# Building a Binder Against a Single-Stranded DNA-Binding Protein

The target is a single-stranded DNA-binding protein from the Terrabacteria group, possibly just one domain of it. Proteins of this family coat and protect exposed single strands of DNA. The binder is a 64-residue miniprotein. All structures and binding outcomes in these notes are computed; none is measured in a laboratory.

Target sequence: MSTATTPVTIVGNLTDDPELRFTPSGAAVGRFSVAVNRRTYDRQANEWREAGTDFHRVTVWRSLAENVAETLTKGMRVMVVGDLKQRSWNDEKSGEKRFAWEIEASAVGPDLTFATAKVAKVAKSQGSAPGDDAWASASRTRPAVPAGAGAGGQGPQGPF

Starting binder sequence: QEAFVEVFRFKGPDDVLEALEAGELRSLKAIPILGVDNSTDEEVLDLWDKIDDAVEEYRRRRRQ

A model of the two together, with the target as the first chain:
């Protein structure tokens, strides 16, 4: 049961609104970029100094992708937990190999250091009609979309 | 601003470039579908990266 992974946690600000796209089978996939500003305290000058900015591309899947696209906008400060992965692909014209680093996120949330947030529970869209709707009664997110037999939620992320 | 996502399926970067050149796709708003029926997650992400590369090159050429 061993899988080589590089777990990371980052905190920073979205550089643009998230993008949300779908596979032909209906799985959601989203992307956004997070700017992580590094600062160090210069005790001689009694001030903080910029030490650089790292930009992290984050990929999200399935319900997390939909929730991110609904929740986050450019500039919001977030915490991201996930696995750091290097992607490679061939450039269509030249055939040269291209590389990019990304984080495949398992969790994303707002950083509340400078803001507050109201959290709404996401209604399950798996076609379970007899749900506990008492506390979701204020929710307007009950989709009419029939869920696959849990398959739409099964994603490849759990499997070892 | 409502995208007609089901009308725009992007199977490769050439599809996107053709739509951009035809003036049919000035904004990739909302939710385009990436890939073909049997695309794996990795193939979808590969396609996304290839499209982004192609769009950036197209826009760079148009600004010059």
């Amino acid at each position: 049961m061993s899988t080589a992974t590089t777990p990371v946690t980052i905190v920073g600000n979205l550089t643009d609104d998230p993008e949300l796209r779908f596979t032909p089978s209906g799985a959601a996939v989203g992307r956004f970029s997070v700017a992580v500003n590094r600062r160090t305290y210069d005790r001689q000058a009694n001030e903080w100094r910029e030490a650089g900015t790292d930009f992290h591309r984050v990929t999200v899947w399935r319900s997390l992708a939909e929730n991110v696209a609904e929740t986050l906008t450019k500039g919001m400060r977030v915490m991201v937990v996930g696995d750091l992965k290097q992607r490679s692909w061939n450039d269509e014209k030249s055939g040269e190999k291209r590389f990019a680093w990304e984080i495949e996120a398992s969790a994303v949330g707002p950083d509340l250091t400078f803001a507050t947030a109201k959290v709404a529970k996401v209604a399950k869209s798996q076609g379970s009609a007899p749900g506990d709707d008492a506390w979701a009664s204020a929710s307007r997110t009950r989709p009419a979309v029939p869920a696959g037999a849990g398959a739409g939620g099964q994603g490849p992320q759990g499997p070892f | 601003q409502e995208a007609f996502v089901e009308v725009f399926r992007f199977k490769g970067p050439d599809d996107v470039l053709e739509a951009l050149e035809a003036g049919e796709l000035r904004s990739l708003k909302a939710i385009p579908i990436l890939g073909v029926d049997n695309s794996t997650d990795e193939e979808v992400l590969d396609l996304w990266d290839k499209i982004d590369d192609a769009v950036e090159e197209y826009r760079r050429r148009r600004r010059q």

The site on the target is a strand-rich surface with two characters. One part is nonpolar and aromatic: Phe22, Pro24, Trp61 and Trp89. The other is strongly charged, with Arg21, Arg31, Arg57, Arg87 and Arg98 set among a few acids such as Glu19 and Glu92.

The starting binder meets this surface with two elements. Its strand 2 (Ile31 to Leu34) runs beside target Arg21 and Phe22, and Pro32 and Leu34 pair with Phe22 backbone to backbone. Its helix 2 brings Trp48, which sits among Glu19, Arg21, Val29, Gly30 and Arg31, and a row of acids facing the arginines. Asp49 alone forms salt bridges with Arg31, Arg57 and Arg87.

Each design below is compared with the incumbent, the best design so far. A mutation is carried forward only if its design replaces the incumbent.

## 1. Pro32Leu + Val36Asp

Quick pass on Pro32Leu + Val36Asp: the pair seems to help binding, by prediction. This design becomes the incumbent, and both mutations are carried forward.

Residue 32 is in strand 2. As proline it touches target Arg21 and shares a backbone hydrogen bond with Phe22. Leucine keeps both contacts and adds Pro159 and Phe160, from a target loop. Residue 36, in the loop after the strand, only grazes Pro24 before and after. The larger nonpolar leucine probably suits its new nonpolar neighbors, but the pose shifts and the mutations arrive together, so neither can claim the gain.

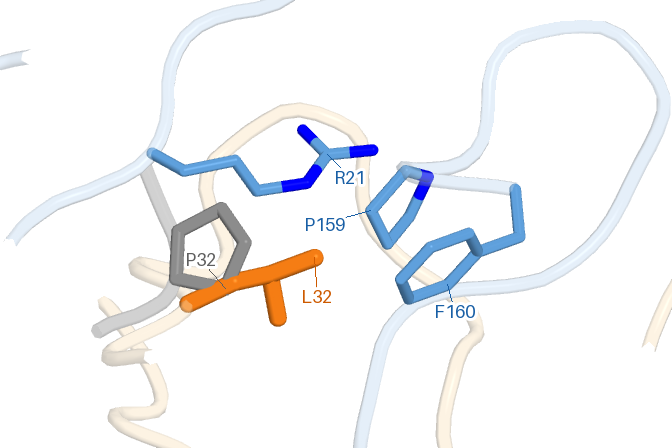
Pro32Leu, with the old side chain in gray, the new one in orange and target residues Arg21, Pro159 and Phe160 in blue; the old binder is laid onto the new pose. Only one of the repeated predictions is pictured each time, with dashes for its possible hydrogen bonds; some don't hold up in repeat predictions, and the text doesn't count them.

## 2. Asp41Gln

My guess, going by the model, is that Asp41Gln weakens binding. The incumbent stays.

Asp41 is in helix 2, where it rests against target Trp61 and forms a salt bridge with Arg62. Glutamine keeps the tryptophan contact but loses the salt bridge. The likely reason is charge: glutamine is polar but neutral, so it cannot replace an acid beside an arginine. The pose also shifts, and Asp53 of the binder no longer rests against Trp89, so the loss may not be purely local.

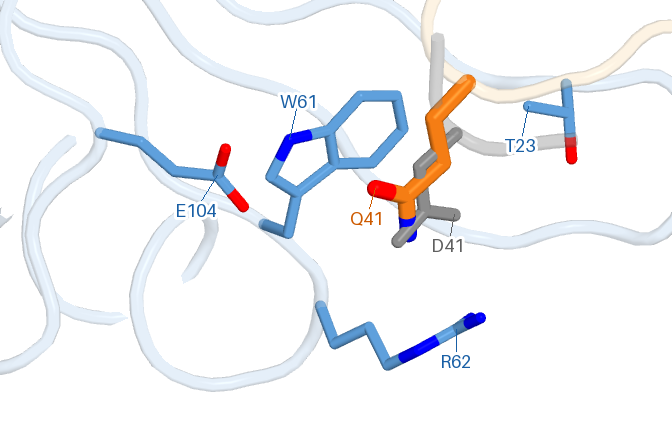
Asp41Gln, drawn with target residues Thr23, Trp61, Arg62 and Glu104.

## 3. Ile33Arg

Looking at Ile33Arg now. Predicted call: it reduces binding, by a large margin. The incumbent stays.

Ile33 is in strand 2, against target Phe22 and Pro24. Arginine there makes only marginal contact with Phe22, Thr23 and Pro24. The changes spread along the strand: Ile31 trades Phe22 for Arg21, Leu32 loses Arg21, and the backbone of Leu28 gains a hydrogen bond to Arg21. Arg61 of the binder also comes near Lys93, another positive charge. A plausible reading is that a long, charged side chain is a poor match for a nonpolar patch.

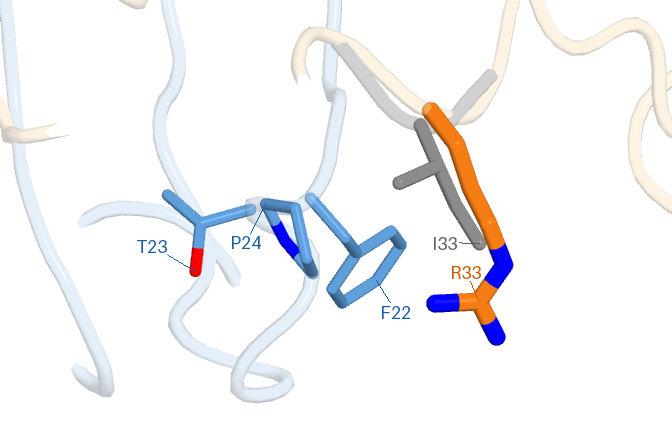
Ile33Arg, drawn with target residues Phe22, Thr23 and Pro24.

## 4. Gly23Ser + Gly35Met

Quick pass on Gly23Ser + Gly35Met: together they seem to hurt binding badly, by prediction. The incumbent stays.

Both glycines are in loops. Gly23 has no lasting contact with the target, while Gly35 lightly touches Pro24. With both replaced, the model cannot place the binder reliably, so there are no new contacts worth interpreting. Each mutation adds a side chain where there was none, and the added bulk may be the problem. Nothing here shows which glycine matters more.

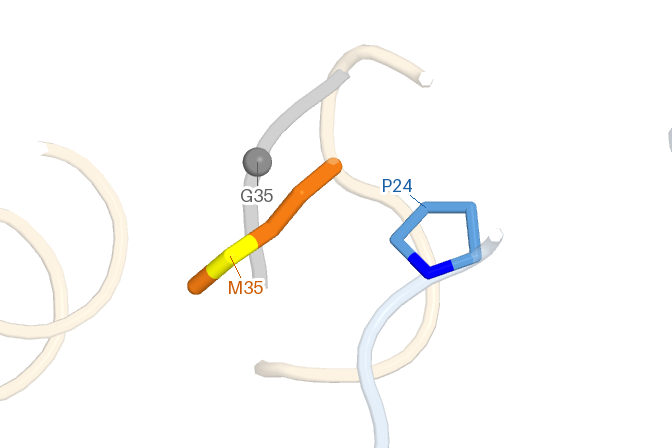
Gly35Met, drawn with target residue Pro24.

## 5. Trp48Arg

My guess is that Trp48Arg weakens binding severely; that is the model's verdict. The incumbent stays.

Trp48 is in the middle of helix 2 and has the broadest set of neighbors on the binder: target Glu19, Arg21, Val29, Gly30 and Arg31. With arginine in its place, the predicted pose is too uncertain to read. The mutation removes a large aromatic surface and puts a positive charge where Arg21 and Arg31 already sit, which probably explains the drop.

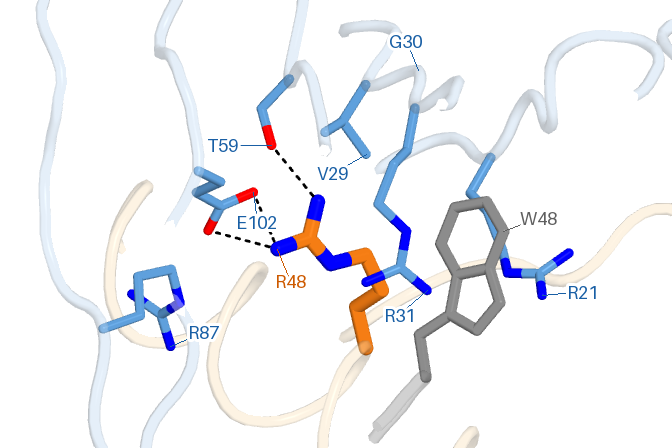
Trp48Arg, drawn with target residues Arg21, Val29, Gly30, Arg31, Thr59, Arg87 and Glu102.

## 6. Arg9Glu + Ile33Ala

Looking at Arg9Glu + Ile33Ala. Predicted call: the pair reduces binding, again by a large margin. The incumbent stays.

Arg9 is in strand 1 and makes only slight contact with target Pro24. Ile33 is the strand 2 residue that lies against Phe22 and Pro24. The model finds no dependable placement for the double mutant. Alanine is nonpolar like isoleucine but much smaller, so it likely leaves part of that patch uncovered. Arg9Glu also reverses a charge, and the two effects cannot be separated.

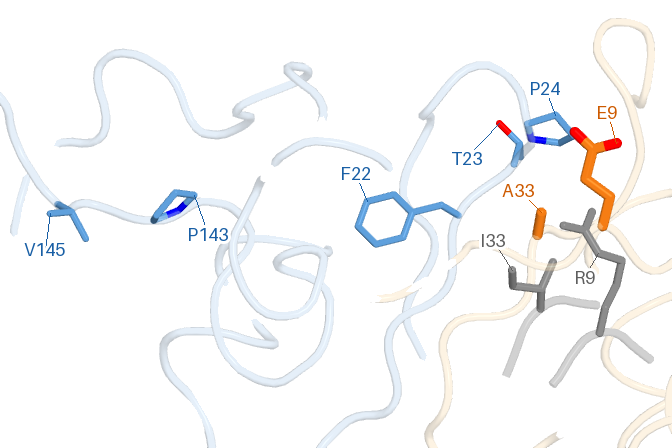
Ile33Ala and Arg9Glu, drawn with target residues Phe22, Thr23, Pro24, Pro143 and Val145.

## 7. Arg9Tyr

Quick pass on Arg9Tyr: it seems to hurt binding, as modelled. The incumbent stays.

This design tests position 9 by itself. Arginine has its light touch on target Pro24; tyrosine has no lasting contact with the target at all, and the pose shifts. Losing so slight a contact is a thin explanation for the result. The contacts do not really account for it.

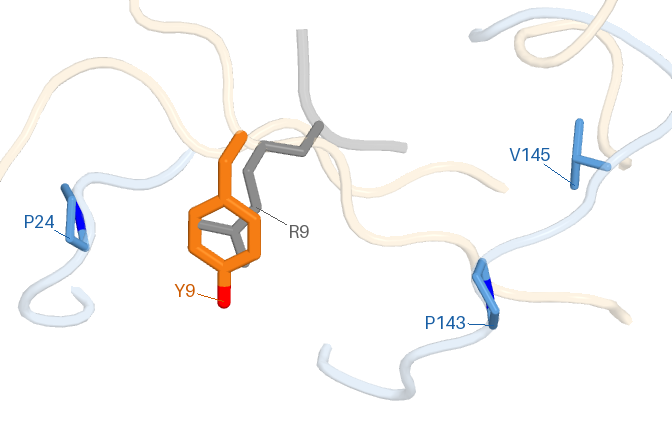
Arg9Tyr, drawn with target residues Pro24, Pro143 and Val145.

## 8. Ile33Thr

My guess, from the prediction, is that Ile33Thr weakens binding. The incumbent stays.

Threonine keeps the contact with target Pro24 but loses Phe22. Its neighbors suffer too: Ile31 gives up Phe22 for a backbone hydrogen bond to Arg21, Leu32 loses Arg21, and Asp53 loses its contact with Trp89. Threonine is smaller and more polar than isoleucine, which probably makes it a weaker partner for Phe22. The predicted drop is smaller than with arginine at this position.

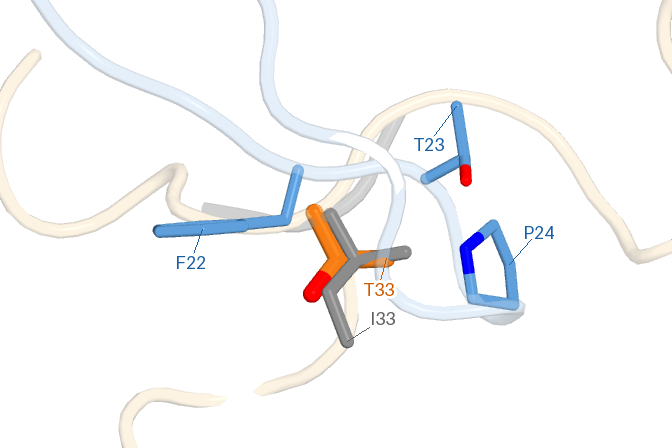
Ile33Thr, drawn with target residues Phe22, Thr23 and Pro24.

## 9. Lys50Arg

Looking at Lys50Arg. Predicted call: it enhances binding. This design becomes the incumbent, and Arg50 is carried forward.

Residue 50 is in helix 2, between target Trp89 and Glu92. Lysine rests against both and forms a salt bridge with Glu92. Arginine keeps the salt bridge and the contact with Trp89, though it no longer lies along Glu92, and the pose shifts. The positive charge that Glu92 calls for is preserved. Arginine's larger, flat charged group may also suit the aromatic tryptophan better.

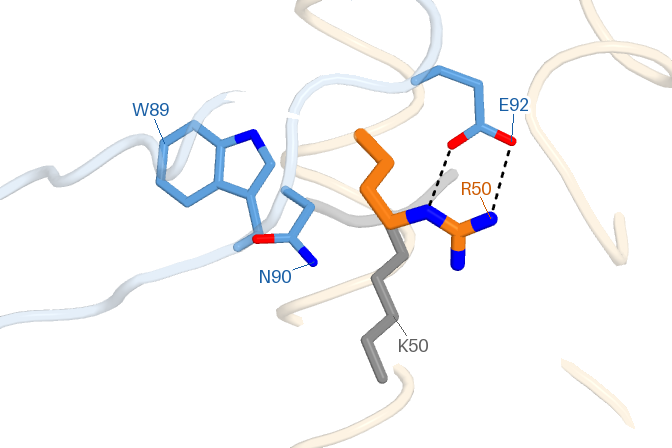
Lys50Arg, drawn with target residues Trp89, Asn90 and Glu92.

## 10. Arg9Ser

Quick pass on Arg9Ser: it seems binding-neutral, by prediction. The incumbent stays, with Arg9 in place.

Serine swaps the faint contact with target Pro24 for an equally faint one with Arg140. Elsewhere, Ile33 now reaches Thr23 and Val44 reaches Trp61, yet these extra contacts bring no predicted gain. Position 9 sits at the margin of the interface, so a small polar residue may simply cost little here.

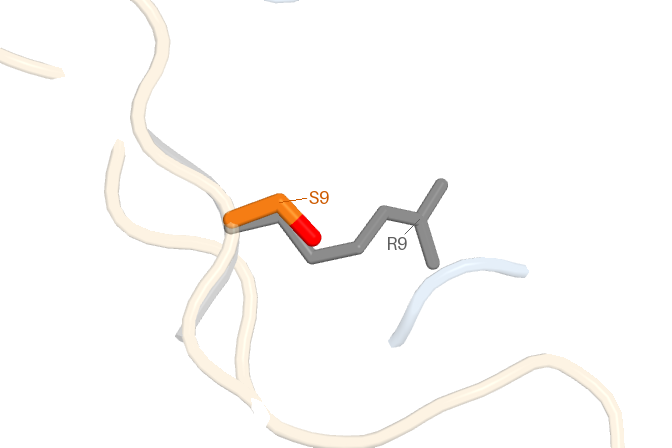
Arg9Ser, with the old binder laid onto the new pose and no target residue close enough to be drawn.

## 11. Leu25Phe

My guess is that Leu25Phe weakens binding greatly, since the model ranks it far below the incumbent, which stays.

Leu25 is in the loop before strand 2 and has no lasting contact with the target, either as leucine or as phenylalanine. The pose shifts, but the contacts do not explain so large a drop. The lesson is a modest one: a residue can matter to the prediction without visibly touching the target.

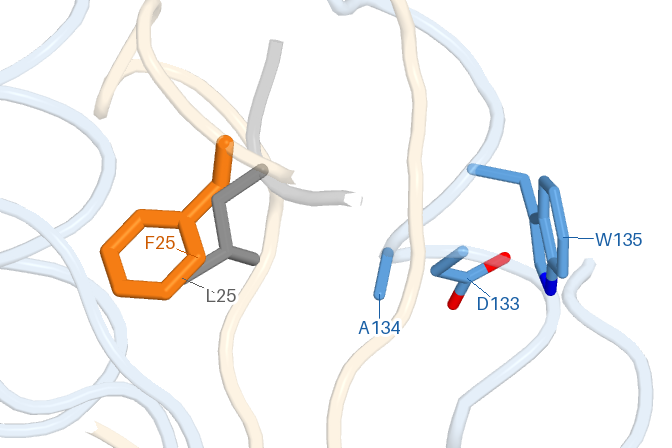
Leu25Phe, drawn with target residues Asp133, Ala134 and Trp135.

## 12. Leu25Thr + Arg26Lys

Looking at Leu25Thr + Arg26Lys. Predicted call: the pair reduces binding, by a large margin. The incumbent stays.

Both residues are in the same loop, and neither holds a lasting target contact before or after. Arg26Lys preserves the positive charge, while Leu25Thr gives up a nonpolar side chain for a more polar one. That makes Leu25Thr the easier suspect, but the mutations come together and the contacts settle nothing.

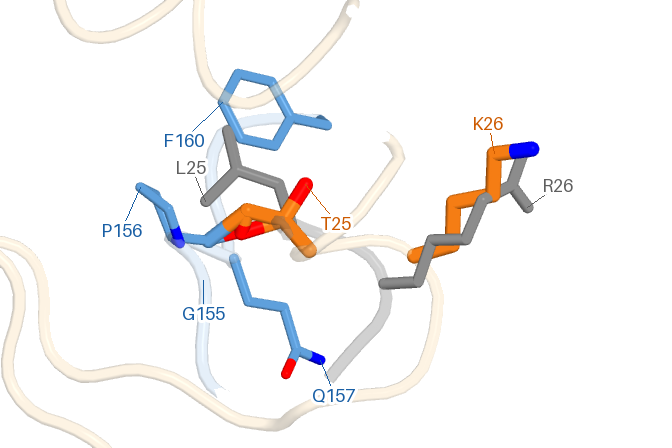
Leu25Thr and Arg26Lys, drawn with target residues Gly155, Pro156, Gln157 and Phe160; the old binder is laid onto the new pose.

## 13. Arg9Gln

Quick pass on Arg9Gln: it seems to help binding, by prediction. This design becomes the incumbent, and Gln9 is carried forward.

Glutamine brushes target Pro24 just as arginine does, although the pose shifts. The contacts offer no reason for the gain. Loss of the positive charge cannot be the whole story, because serine loses it too and comes out level.

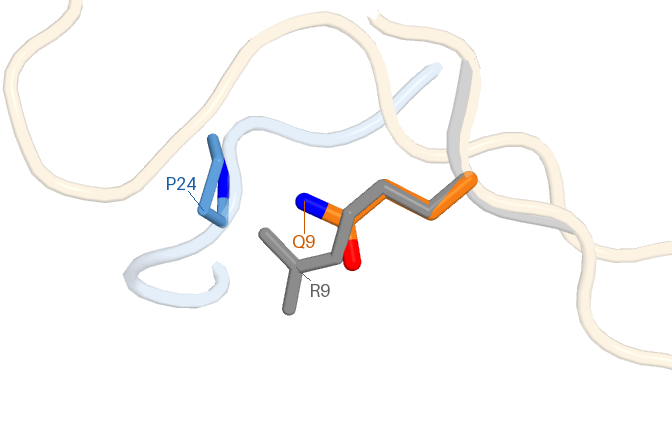
Arg9Gln, drawn with target residue Pro24; the old binder is laid onto the new pose.

## 14. Arg63Ala

My guess, following the model, is that Arg63Ala leaves binding unchanged. The incumbent stays.

Arg63 is near the end of the chain and has no lasting contact with the target, and alanine has none either. The one recorded change is elsewhere: Asp46 loses its salt bridge with target Arg87. Arg87 still has other acidic partners, Glu42 and Asp49, which may be why the loss costs little.

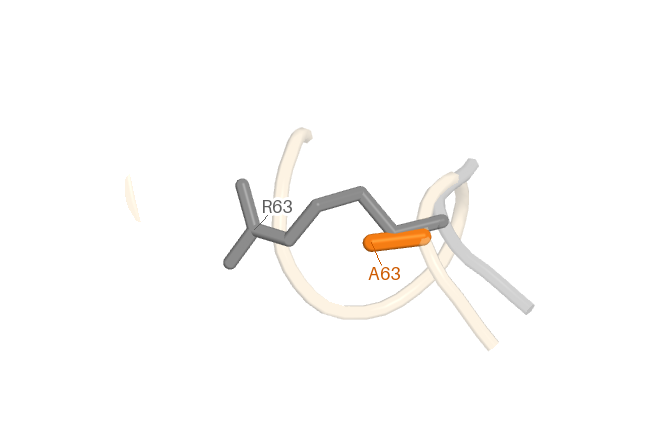
Arg63Ala, with no target residue close enough to be drawn.

## 15. Asp36Val

Looking at Asp36Val. Predicted call: it does nothing to binding. The incumbent stays, with Asp36 in place.

This mutation restores the starting residue at position 36. Valine and aspartate both just graze target Pro24. Ile33 gains Thr23, and Asp46 again loses its salt bridge with Arg87. Since the reversal costs nothing, Leu32 looks like the more probable source of the gain in the first design, though the rest of the binder has changed since then.

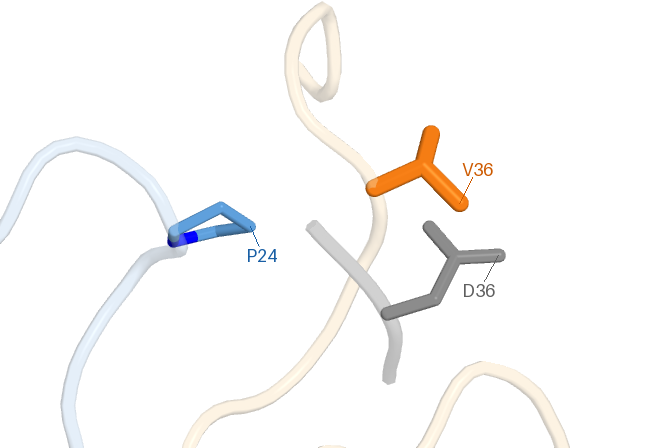
Asp36Val, drawn with target residue Pro24.

## 16. Asp49Trp

Quick pass on Asp49Trp: it seems to hurt binding, as predicted by the model. The incumbent stays.

Asp49 is in helix 2, with salt bridges to target Arg31, Arg57 and Arg87 and a contact with Trp89. Tryptophan touches Arg57, Arg87, Trp89 and Ala100 and adds a hydrogen bond to Glu102. Asp52 picks up a salt bridge with Arg57, and Ile33 reaches Thr23. The design still ranks lower, probably because a neutral side chain cannot balance three arginines as an acid does.

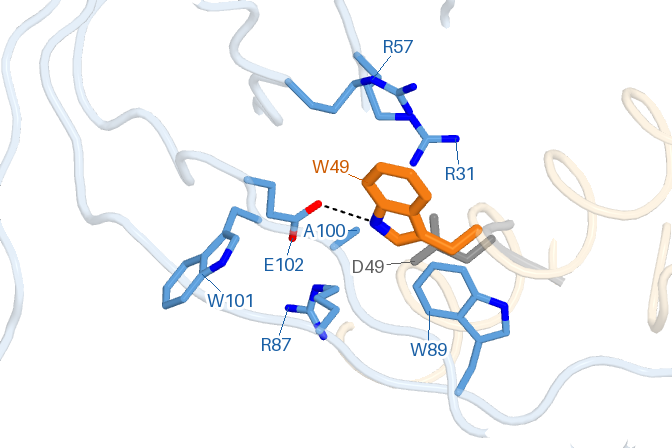
Asp49Trp, drawn with target residues Arg31, Arg57, Arg87, Trp89, Ala100, Trp101 and Glu102.

## The Best Design

The last incumbent is the best design overall. It carries Arg9Gln, Pro32Leu, Val36Asp and Lys50Arg, and is predicted to bind far better than the starting binder.

Final binder sequence: QEAFVEVFQFKGPDDVLEALEAGELRSLKAILILGDDNSTDEEVLDLWDRIDDAVEEYRRRRRQ

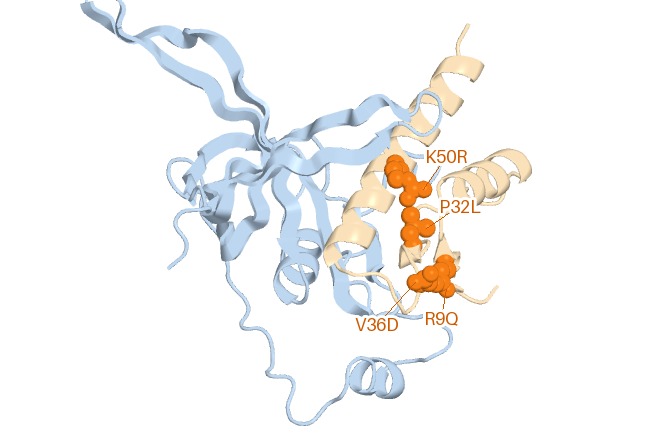
The whole final complex, with the target in pale blue, the binder in pale orange and the side chains that differ from the start as orange spheres.

## What This Target Wants from a Binder

The predictions favor a nonpolar strand 2. Position 33 wants a full-sized greasy side chain against Phe22 and Pro24: threonine and arginine both lose, and alanine loses in company with Arg9Glu. Leucine at 32 reaches Pro159 and Phe160 and is probably useful, though it was introduced alongside Val36Asp.

On helix 2, position 48 favors a large aromatic residue over a positive charge. Positions 41 and 49 favor acids, because the target's arginines surround them; neutral replacements lose even when they keep or add other contacts. Position 50 favors a positive charge near Glu92, with arginine preferred to lysine.

Some positions call for caution. Leu25 is best left alone, although the contacts do not say why, and the glycines at 23 and 35 should not be replaced together. Position 9 favors glutamine, tolerates serine and disfavors tyrosine, again without a clear reason. Positions 36 and 63 appear forgiving of the changes tried.

The broad advice is to match greasy with greasy and acid with arginine, and not to trade a well-placed charge for mere extra contact.